# Designing a nanobody against TrkA

The target is the Trk system potassium uptake protein TrkA from Actinomycetota.

Target sequence: MHVIIAGCGRVGSSLSLSLDRLGHSVVVVDKDSKAFEKLKSSFKGKKLRGFVFDRKTLEEAGIKDADAFAAVTSGDNSNIVSARVAREHYRVPTVVARIYDPRRAQVYQRLGIQTVATVRWTTDQTLRVLIPEEVPVEHTIENGEVVIMTMAAPPELVGKPALSFDEEGRRRVVALSRFGVPRVPDASLTVQEGDILHLSTERARASEVVKELKAAAGGTQ

Starting nanobody, numbered sequentially along the chain: QVQLVESGGGLVQPGGSLRLSCAASGFTSSIYYAGWYRQAPGKQRELVARFWGSGITDYADSVKGRFTISGDNAKNTVYLQMNSLKPEDTAVYYCNAEDILRIDGGRLAAYWGQGTQVTVSS

Predicted structure:
Amino acid sequence: MHVIIAGCGRVGSSLSLSLDRLGHSVVVVDKDSKAFEKLKSSFKGKKLRGFVFDRKTLEEAGIKDADAFAAVTSGDNSNIVSARVAREHYRVPTVVARIYDPRRAQVYQRLGIQTVATVRWTTDQTLRVLIPEEVPVEHTIENGEVVIMTMAAPPELVGKPALSFDEEGRRRVVALSRFGVPRVPDASLTVQEGDILHLSTERARASEVVKELKAAAGGTQ
Amino acid sequence: QVQLVESGGGLVQPGGSLRLSCAASGFTSSIYYAGWYRQAPGKQRELVARFWGSGITDYADSVKGRFTISGDNAKNTVYLQMNSLKPEDTAVYYCNAEDILRIDGGRLAAYWGQGTQVTVSS
């Protein structure tokens, strides 16, 4: 593939090095030539100094024949402009932009520019570490109404098959973690004390599932 | 508060020239994405020229080589230079620009001017 990376900051340099190691044709663009120092001598792709939305720079980068374009500068402005130019004018098949403002990201997704959520994802992951009992949702499927949630296995399930907690059409045990090692359960996997259950369920039912497990554990109050 | 104001329209003979201006005020960003559209009586509004960022332009086939779109970031203004005008260029010309950092009602904040009449008399 021929891939253009707009911005050679921490994300852009990491992407460029990864794509280069996989054998892709990479051009990385940055207005500051010192940014290319993050690539070091192992990078075999092309370094191009210029503005990421400038016509001459983009055409010198080979945008007319590019298979993908990634806008990963530090600013929403530059990322939006360069990604729209790539998608709408040059018709690059795959365009991804880092857009920090989630309201802007959603609008540009509807315009055919894939966006990466950075602030929301980081916040969610940080909250899961800080207050794990208050944020049971690990992942949301397709940003929709089905979630993957985590919880400690209740004592009443110890010794029972992990899959016995499944309820057709409502929830499903998708994985069980033991001593930090996740497993996909089969019919023979039994719950042990300290196990962590990973469950799929509807978002609206996630709190109900937690309450059912706490009630099954004989919780008071 | 956001406003686009077109000027420079008028009556001109075939083969003549006009320069349209579109002045923007109240935008939160520079104008990176703007265009000129036109609508003749009984027809749908059509794109004439588009200005993309600082150096990329597109033109309708019917005006290529005759019309030039340009911008002046210092004046926050977009221009359309129209040369070799033909009677079929007669229309109301509208400026459209986007404020790429502003979201309005869950959509891109795009604005239209009120239009300026261009008439090419035979």
């Amino acid at each position: 593939m021929h891939v253009i990376i707009a911005g050679c900051g921490r994300v852009g340099s990491s992407l460029s090095l990864s794509l280069d190691r996989l054998g892709h044709s990479v051009v990385v663009v940055d207005k500051d030539s010192k940014a290319f120092e993050k690539l070091k001598s192992s990078f075999k792709g092309k370094k191009l100094r210029g503005f990421v939305f400038d016509r001459k720079t983009l055409e010198e980068a080979g945008i007319k024949d590019a298979d993908a374009f990634a806008a990963v500068t530090s600013g929403d402005n530059s990322n939006i402009v360069s990604a729209r130019v790539a998608r709408e004018h040059y018709r690059v098949p795959t365009v991804v932009a880092r857009i920090y403002d989630p309201r802007r990201a959603q609008v540009y997704q509807r315009l055919g520019i894939q966006t990466v959520a950075t602030v929301r994802w980081t916040t969610d992951q940080t909250l899961r570490v800080l207050i794990p009992e208050e944020v049971p949702v690990e992942h949301t499927i397709e940003n929709g109404e089905v979630v993957i949630m985590t919880m400690a296995a209740p004592p009443e399930l110890v010794g029972k098959p992990a899959l016995s907690f499944d309820e057709e059409g409502r929830r499903r045990v998708v994985a069980l973690s033991r001593f930090g090692v996740p497993r996909v359960p089969d019919a023979s996997l039994t719950v042990q004390e300290g196990d962590i259950l990973h469950l799929s369920t509807e978002r609206a039912r996630a709190s109900e599932v937690v309450k059912e497990l706490k009630a099954a554990a004989g919780g008071t109050q | 508060q956001v406003q686009l104001v077109e000027s420079g329209g008028g009556l001109v003979q075939p083969g003549g020239s006009l320069r349209l201006s579109c002045a923007a005020s109240g935008f939160t960003s520079s104008i990176y994405y703007a265009g000129w559209y036109r609508q003749a009586p009984g027809k749908q509004r059509e794109l004439v020229a588009r200005f993309w960022g600082s150096g990329i332009t597109d033109y309708a086939d019917s005006v290529k080589g005759r019309f030039t779109i340009s911008g002046d970031n210092a004046k926050n203004t977009v221009y359309l230079q129209m040369n070799s005008l033909k009677p079929e260029d007669t229309a109301v010309y509208y400026c459209n620009a986007e404020d790429i950092l502003r979201i309005d009602g869950g959509r891109l904040a795009a604005y239209w001017g009120q239009g300026t009449q261009v008439t090419v008399s035979s």

All structures and binding outcomes here are computed predictions, not measurements.

## I to L at position 56, T to K at 57, R to K at 107

What comes of changing two CDR2 residues and one in CDR3?

Result: The mutant ranks worse, so the starting nanobody remains the working design. I56 lay against target R55, V85, H89 and Y90, while binder T57 and R107 made little contact. The mutant cannot be placed reliably, leaving the cause unclear.

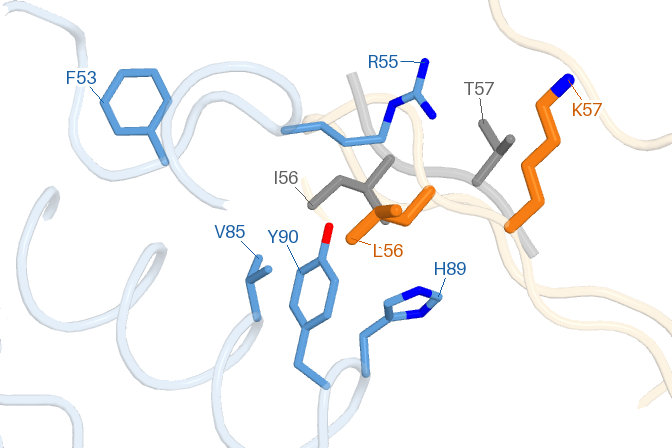
I to L at position 56 and T to K at 57, with old side chains gray, new ones orange, and target F53, R55, V85, H89 and Y90 blue. The close-ups each come from a single predicted structure, whose polar contacts are dashed; the text goes by what most predictions agree on, which may be fewer bonds.

## S to T at position 54, G to D at 55, L to K at 101

How do larger CDR2 side chains fare alongside a CDR3 lysine?

Result: This mutant ranks better and becomes the working design. Binder positions 54 and 55 previously only grazed the target. Now T54 rests on target F53, and D55 lies against target R55 with backbone hydrogen bonds, despite the like charge of target D54 nearby. K101 keeps contact with target N77 but loses R104, so the benefit plausibly comes from CDR2, though no change is isolated.

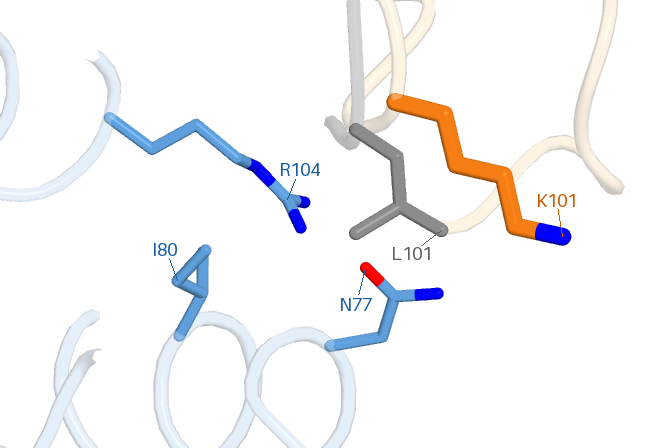
L to K at position 101, with target N77, I80 and R104.

## W to N at position 52

What happens when a small amide replaces CDR2's tryptophan?

Result: Binding is predicted to be far weaker, and W52 stays. Its rings covered target R84, V85, E88 and H89, whereas the mutant has no dependable placement. Asparagine is probably too small and polar for this patch.

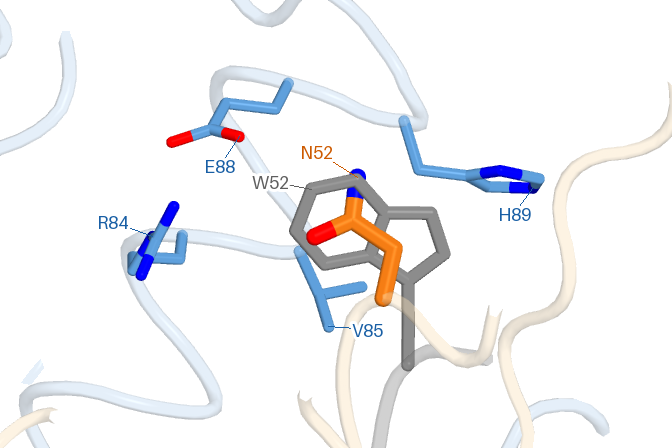
W to N at position 52, overlaid on the earlier pose, with target R84, V85, E88 and H89.

## W to Y at position 52, I to Y at 100

How does a tyrosine in each of CDR2 and CDR3 compare?

Result: The pair scores above the working design and is kept. Y52 still covers target V85, E88 and H89. Y100 trades a backbone hydrogen bond to target R104 for packing against it, and adds a hydrogen bond to N77. Elsewhere, binder Y33 gains a hydrogen bond to target E88 and I103 meets target R103, while K101 and L108 lose target N77 and L111, respectively. Tyrosine's ring and hydroxyl may suit these partly polar patches, but neither change can be credited alone.

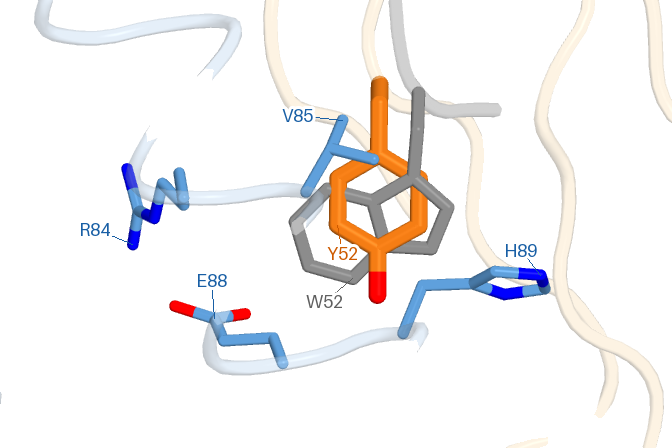
W to Y at position 52, with target R84, V85, E88 and H89.

## R to Q at position 107

Does this positive charge in CDR3 matter?

Result: The mutant ranks about the same, and R107 stays. Either side chain only brushes target V107, which probably explains the indifference.

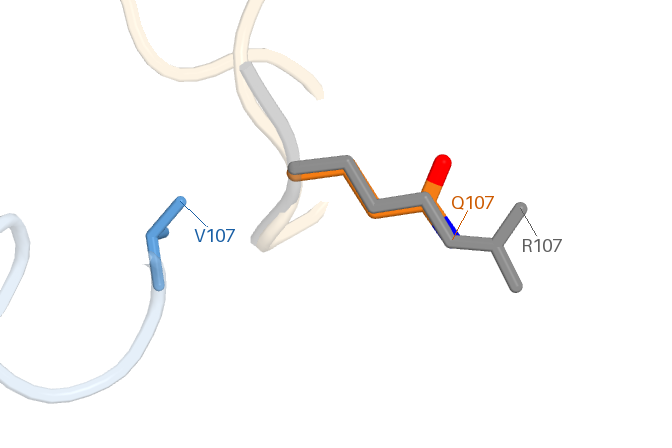
R to Q at position 107, with target V107.

## I to V at position 56, T to H at 57

What follows from shortening one CDR2 side chain and enlarging its neighbor?

Result: The changes are predicted to improve binding and are carried forward. V56 retains target R55, V85 and H89 and adds Y90. Position 57 remains peripheral, and binder D55's backbone loses its hydrogen bond to target R55. Valine may fit more snugly, although histidine could contribute.

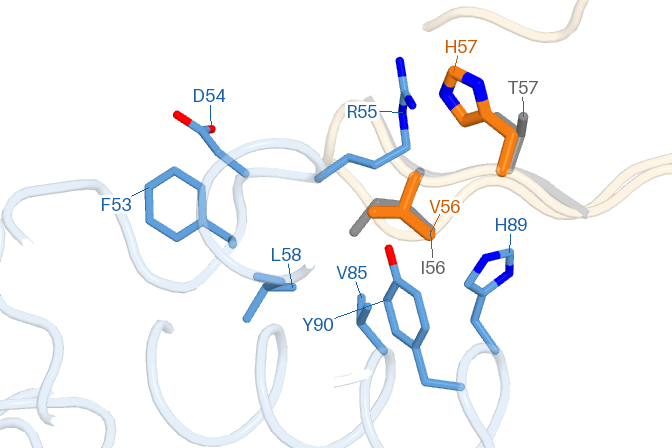
I to V at position 56 and T to H at 57, with target R55, V85, H89 and Y90.

## Y to W at position 33, H to E at 57

What does a larger CDR1 ring do together with an acidic CDR2 residue?

Result: The mutant scores far below the working design and is dropped. W33 still meets target R84 and E88 but lacks tyrosine's hydrogen bond to E88. Position 57 stays marginal, binder V56 loses target Y90, and D58 gains packing on target H89. The missing hydrogen bond may matter, as may the added charge.

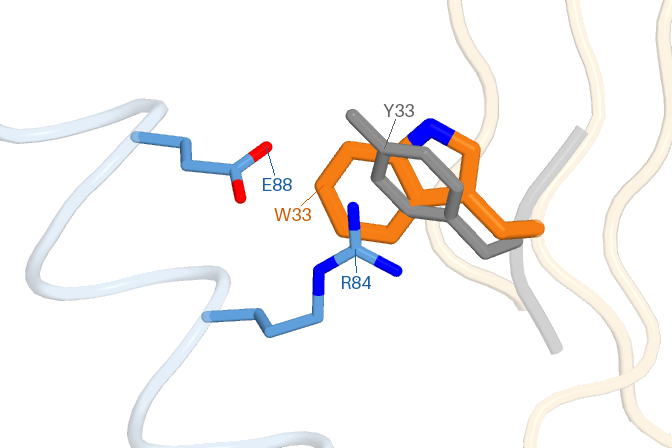
Y to W at position 33, with target R84 and E88.

## S to D at position 29

How does a negative charge in CDR1 fare?

Result: Predicted binding is essentially unchanged, so S29 stays. Serine had no lasting contact and aspartate merely skims target N77, suggesting a position at the rim.

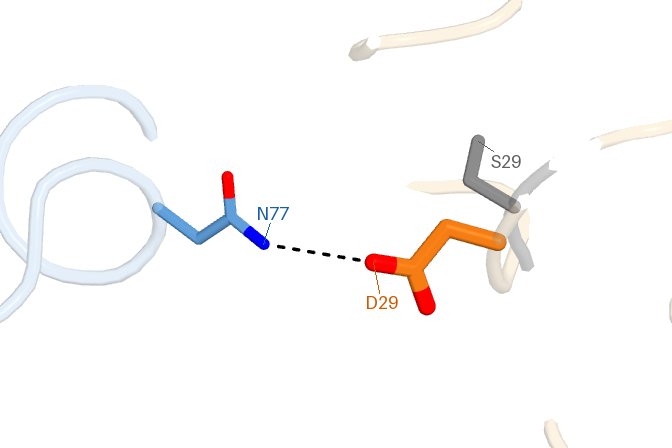
S to D at position 29, with target N77.

## Y to F at position 33, Y to W at 52

What if other aromatics replace these CDR1 and CDR2 tyrosines?

Result: The mutant is inferior by the score, and both tyrosines stay. F33, lacking a hydroxyl, loses target E88 and lies against I80, V81 and R84. W52 keeps the partners of Y52, and binder D58 adds packing on target H89. The lost E88 hydrogen bond is a plausible cause, though not an isolated one.

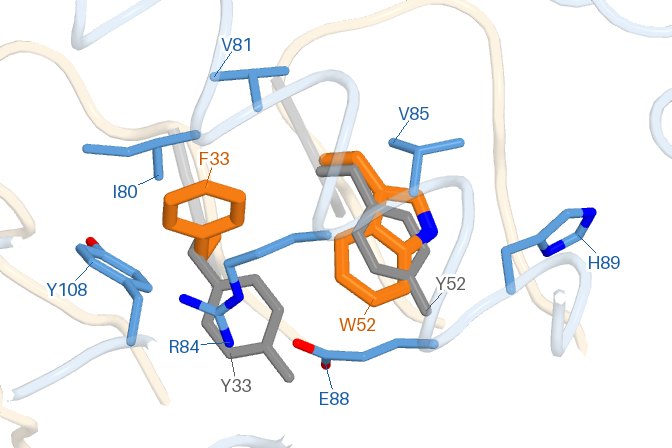
Y to F at position 33 and Y to W at 52, with target I80, V81, R84, V85, E88 and H89.

## Y to E at position 33, T to L at 54

What is the effect of glutamate in CDR1 with leucine in CDR2?

Result: The pair is predicted to impair binding greatly and is discarded. Y33 engaged target R84 and E88, and T54 met target F53, but no trustworthy pose emerges for the mutant. Glutamate removes the ring and might repel E88.

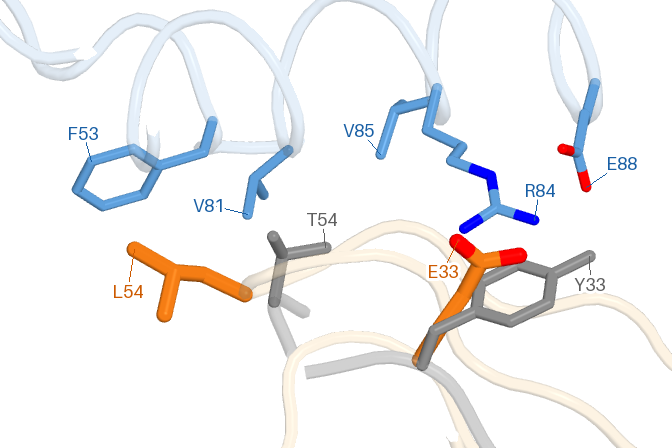
Y to E at position 33 and T to L at 54, overlaid on the earlier pose, with target F53, R84 and E88.

## T to L at position 54, D to S at 58, Y to H at 100

How does this combination across CDR2 and CDR3 rank?

Result: It ranks far worse and is not kept. T54 touched target F53, while D58 and Y100 hydrogen-bonded to target H89 and N77, respectively. The mutant's placement is uncertain, so contacts cannot apportion the loss.

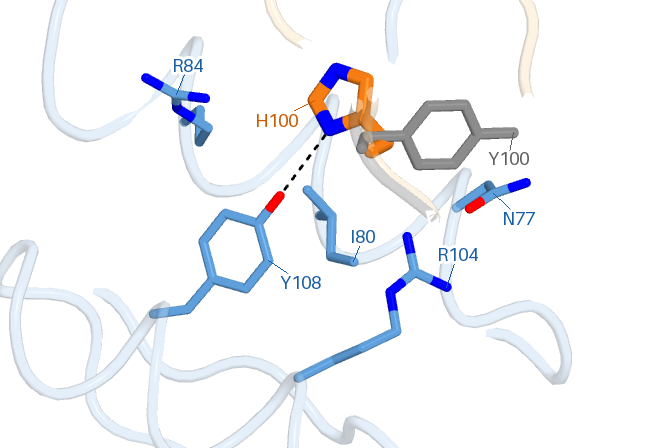
Y to H at position 100, with target N77, I80, R84, R104 and Y108.

## Y to T at position 32

What happens when this CDR1 ring gives way to threonine?

Result: The mutant is superior by the score and becomes the working design. Both residues only graze target V81, so local contacts do not explain the gain. A new backbone hydrogen bond from binder I103 to target R103 suggests an indirect effect.

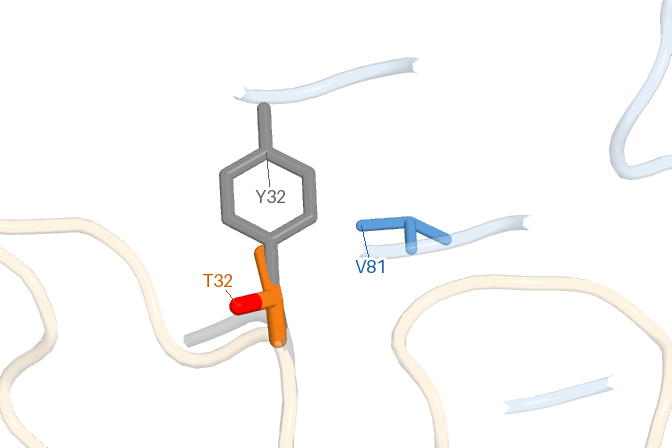
Y to T at position 32, with target V81.

## T to S at position 54, D to G at 55, V to I at 56

What does restoring three original CDR2 residues do?

Result: The mutant is predicted to bind much more weakly and is set aside. S54 still meets target F53, but G55 loses aspartate's packing and hydrogen bond with target R55. I56 lacks the target Y90 contact, while binder D58 gains packing on target H89. The losses at R55 and Y90 may together explain the drop.

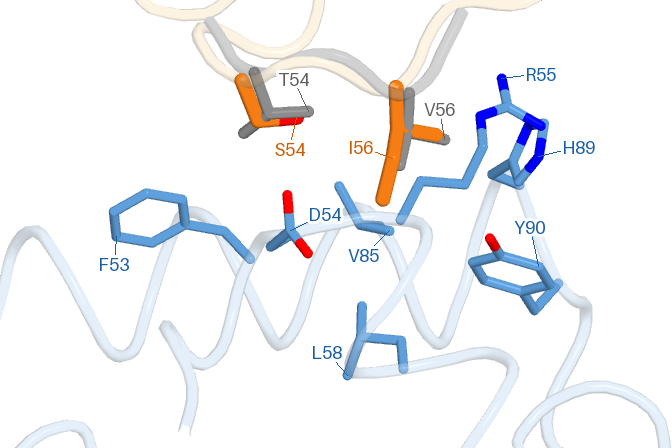
T to S at position 54 and V to I at 56, with target F53, R55, V85, H89 and Y90.

## Y to K at position 52, D to Y at 55

How does CDR2 respond to lysine and tyrosine at these sites?

Result: The mutant scores far below the working design, which is retained. Y52 covered target V85, E88 and H89, and D55 bonded to the backbone of target R55. Losing the ring or the carboxylate could be costly, but there is no reliable pose to confirm either.

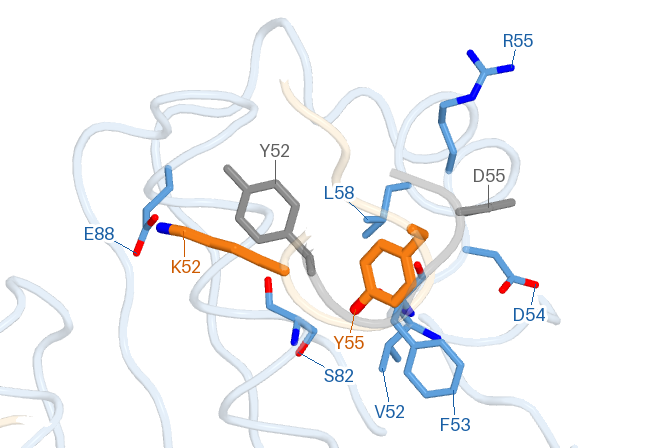
Y to K at position 52 and D to Y at 55, overlaid on the earlier pose, with target F53, D54, R55 and E88.

## The overall best design

The best design ranks far better than the start, and its interface is predicted with confidence. It carries the new residues T32, Y52, T54, D55, V56, H57, Y100 and K101.

Final sequence: QVQLVESGGGLVQPGGSLRLSCAASGFTSSITYAGWYRQAPGKQRELVARFYGTDVHDYADSVKGRFTISGDNAKNTVYLQMNSLKPEDTAVYYCNAEDYKRIDGGRLAAYWGQGTQVTVSS

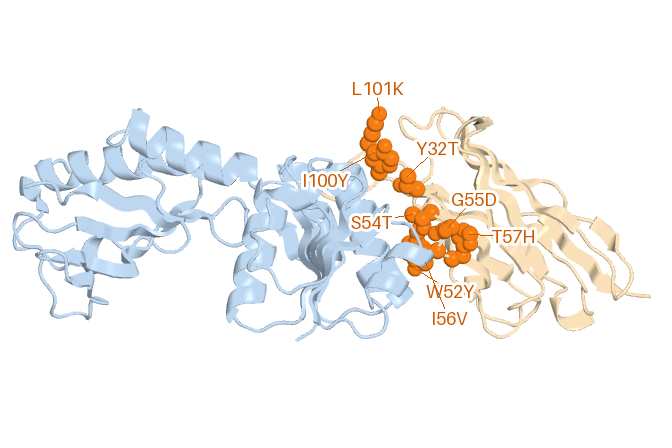
The final complex, with the target pale blue, the binder pale orange and side chains that differ from the start as orange spheres.

## What does this target want from a binder?

Along the target helix bearing R84 to Y90, the predictions favor binder Y33 hydrogen-bonding to E88, an aromatic at 52 (tyrosine in the best design) and a compact valine at 56. Binder D58 bonds to target H89, and E98 forms a salt bridge with target R84, though neither is tested alone.

At the target's F53 to R55 stretch, they favor a small residue such as threonine at binder position 54 and aspartate at 55. In CDR3, Y100 spans target N77 and R104, hydrophobic I103 and L108 meet target V107, and the G106 backbone bonds to target R110. Threonine is preferred to tyrosine at binder position 32, while 29 and 107 tolerate the changes tried.

The predictions disfavor asparagine at binder position 52. On the evidence of combined changes, they also argue against lysine there, replacing Y33 or D55, and leucine at 54.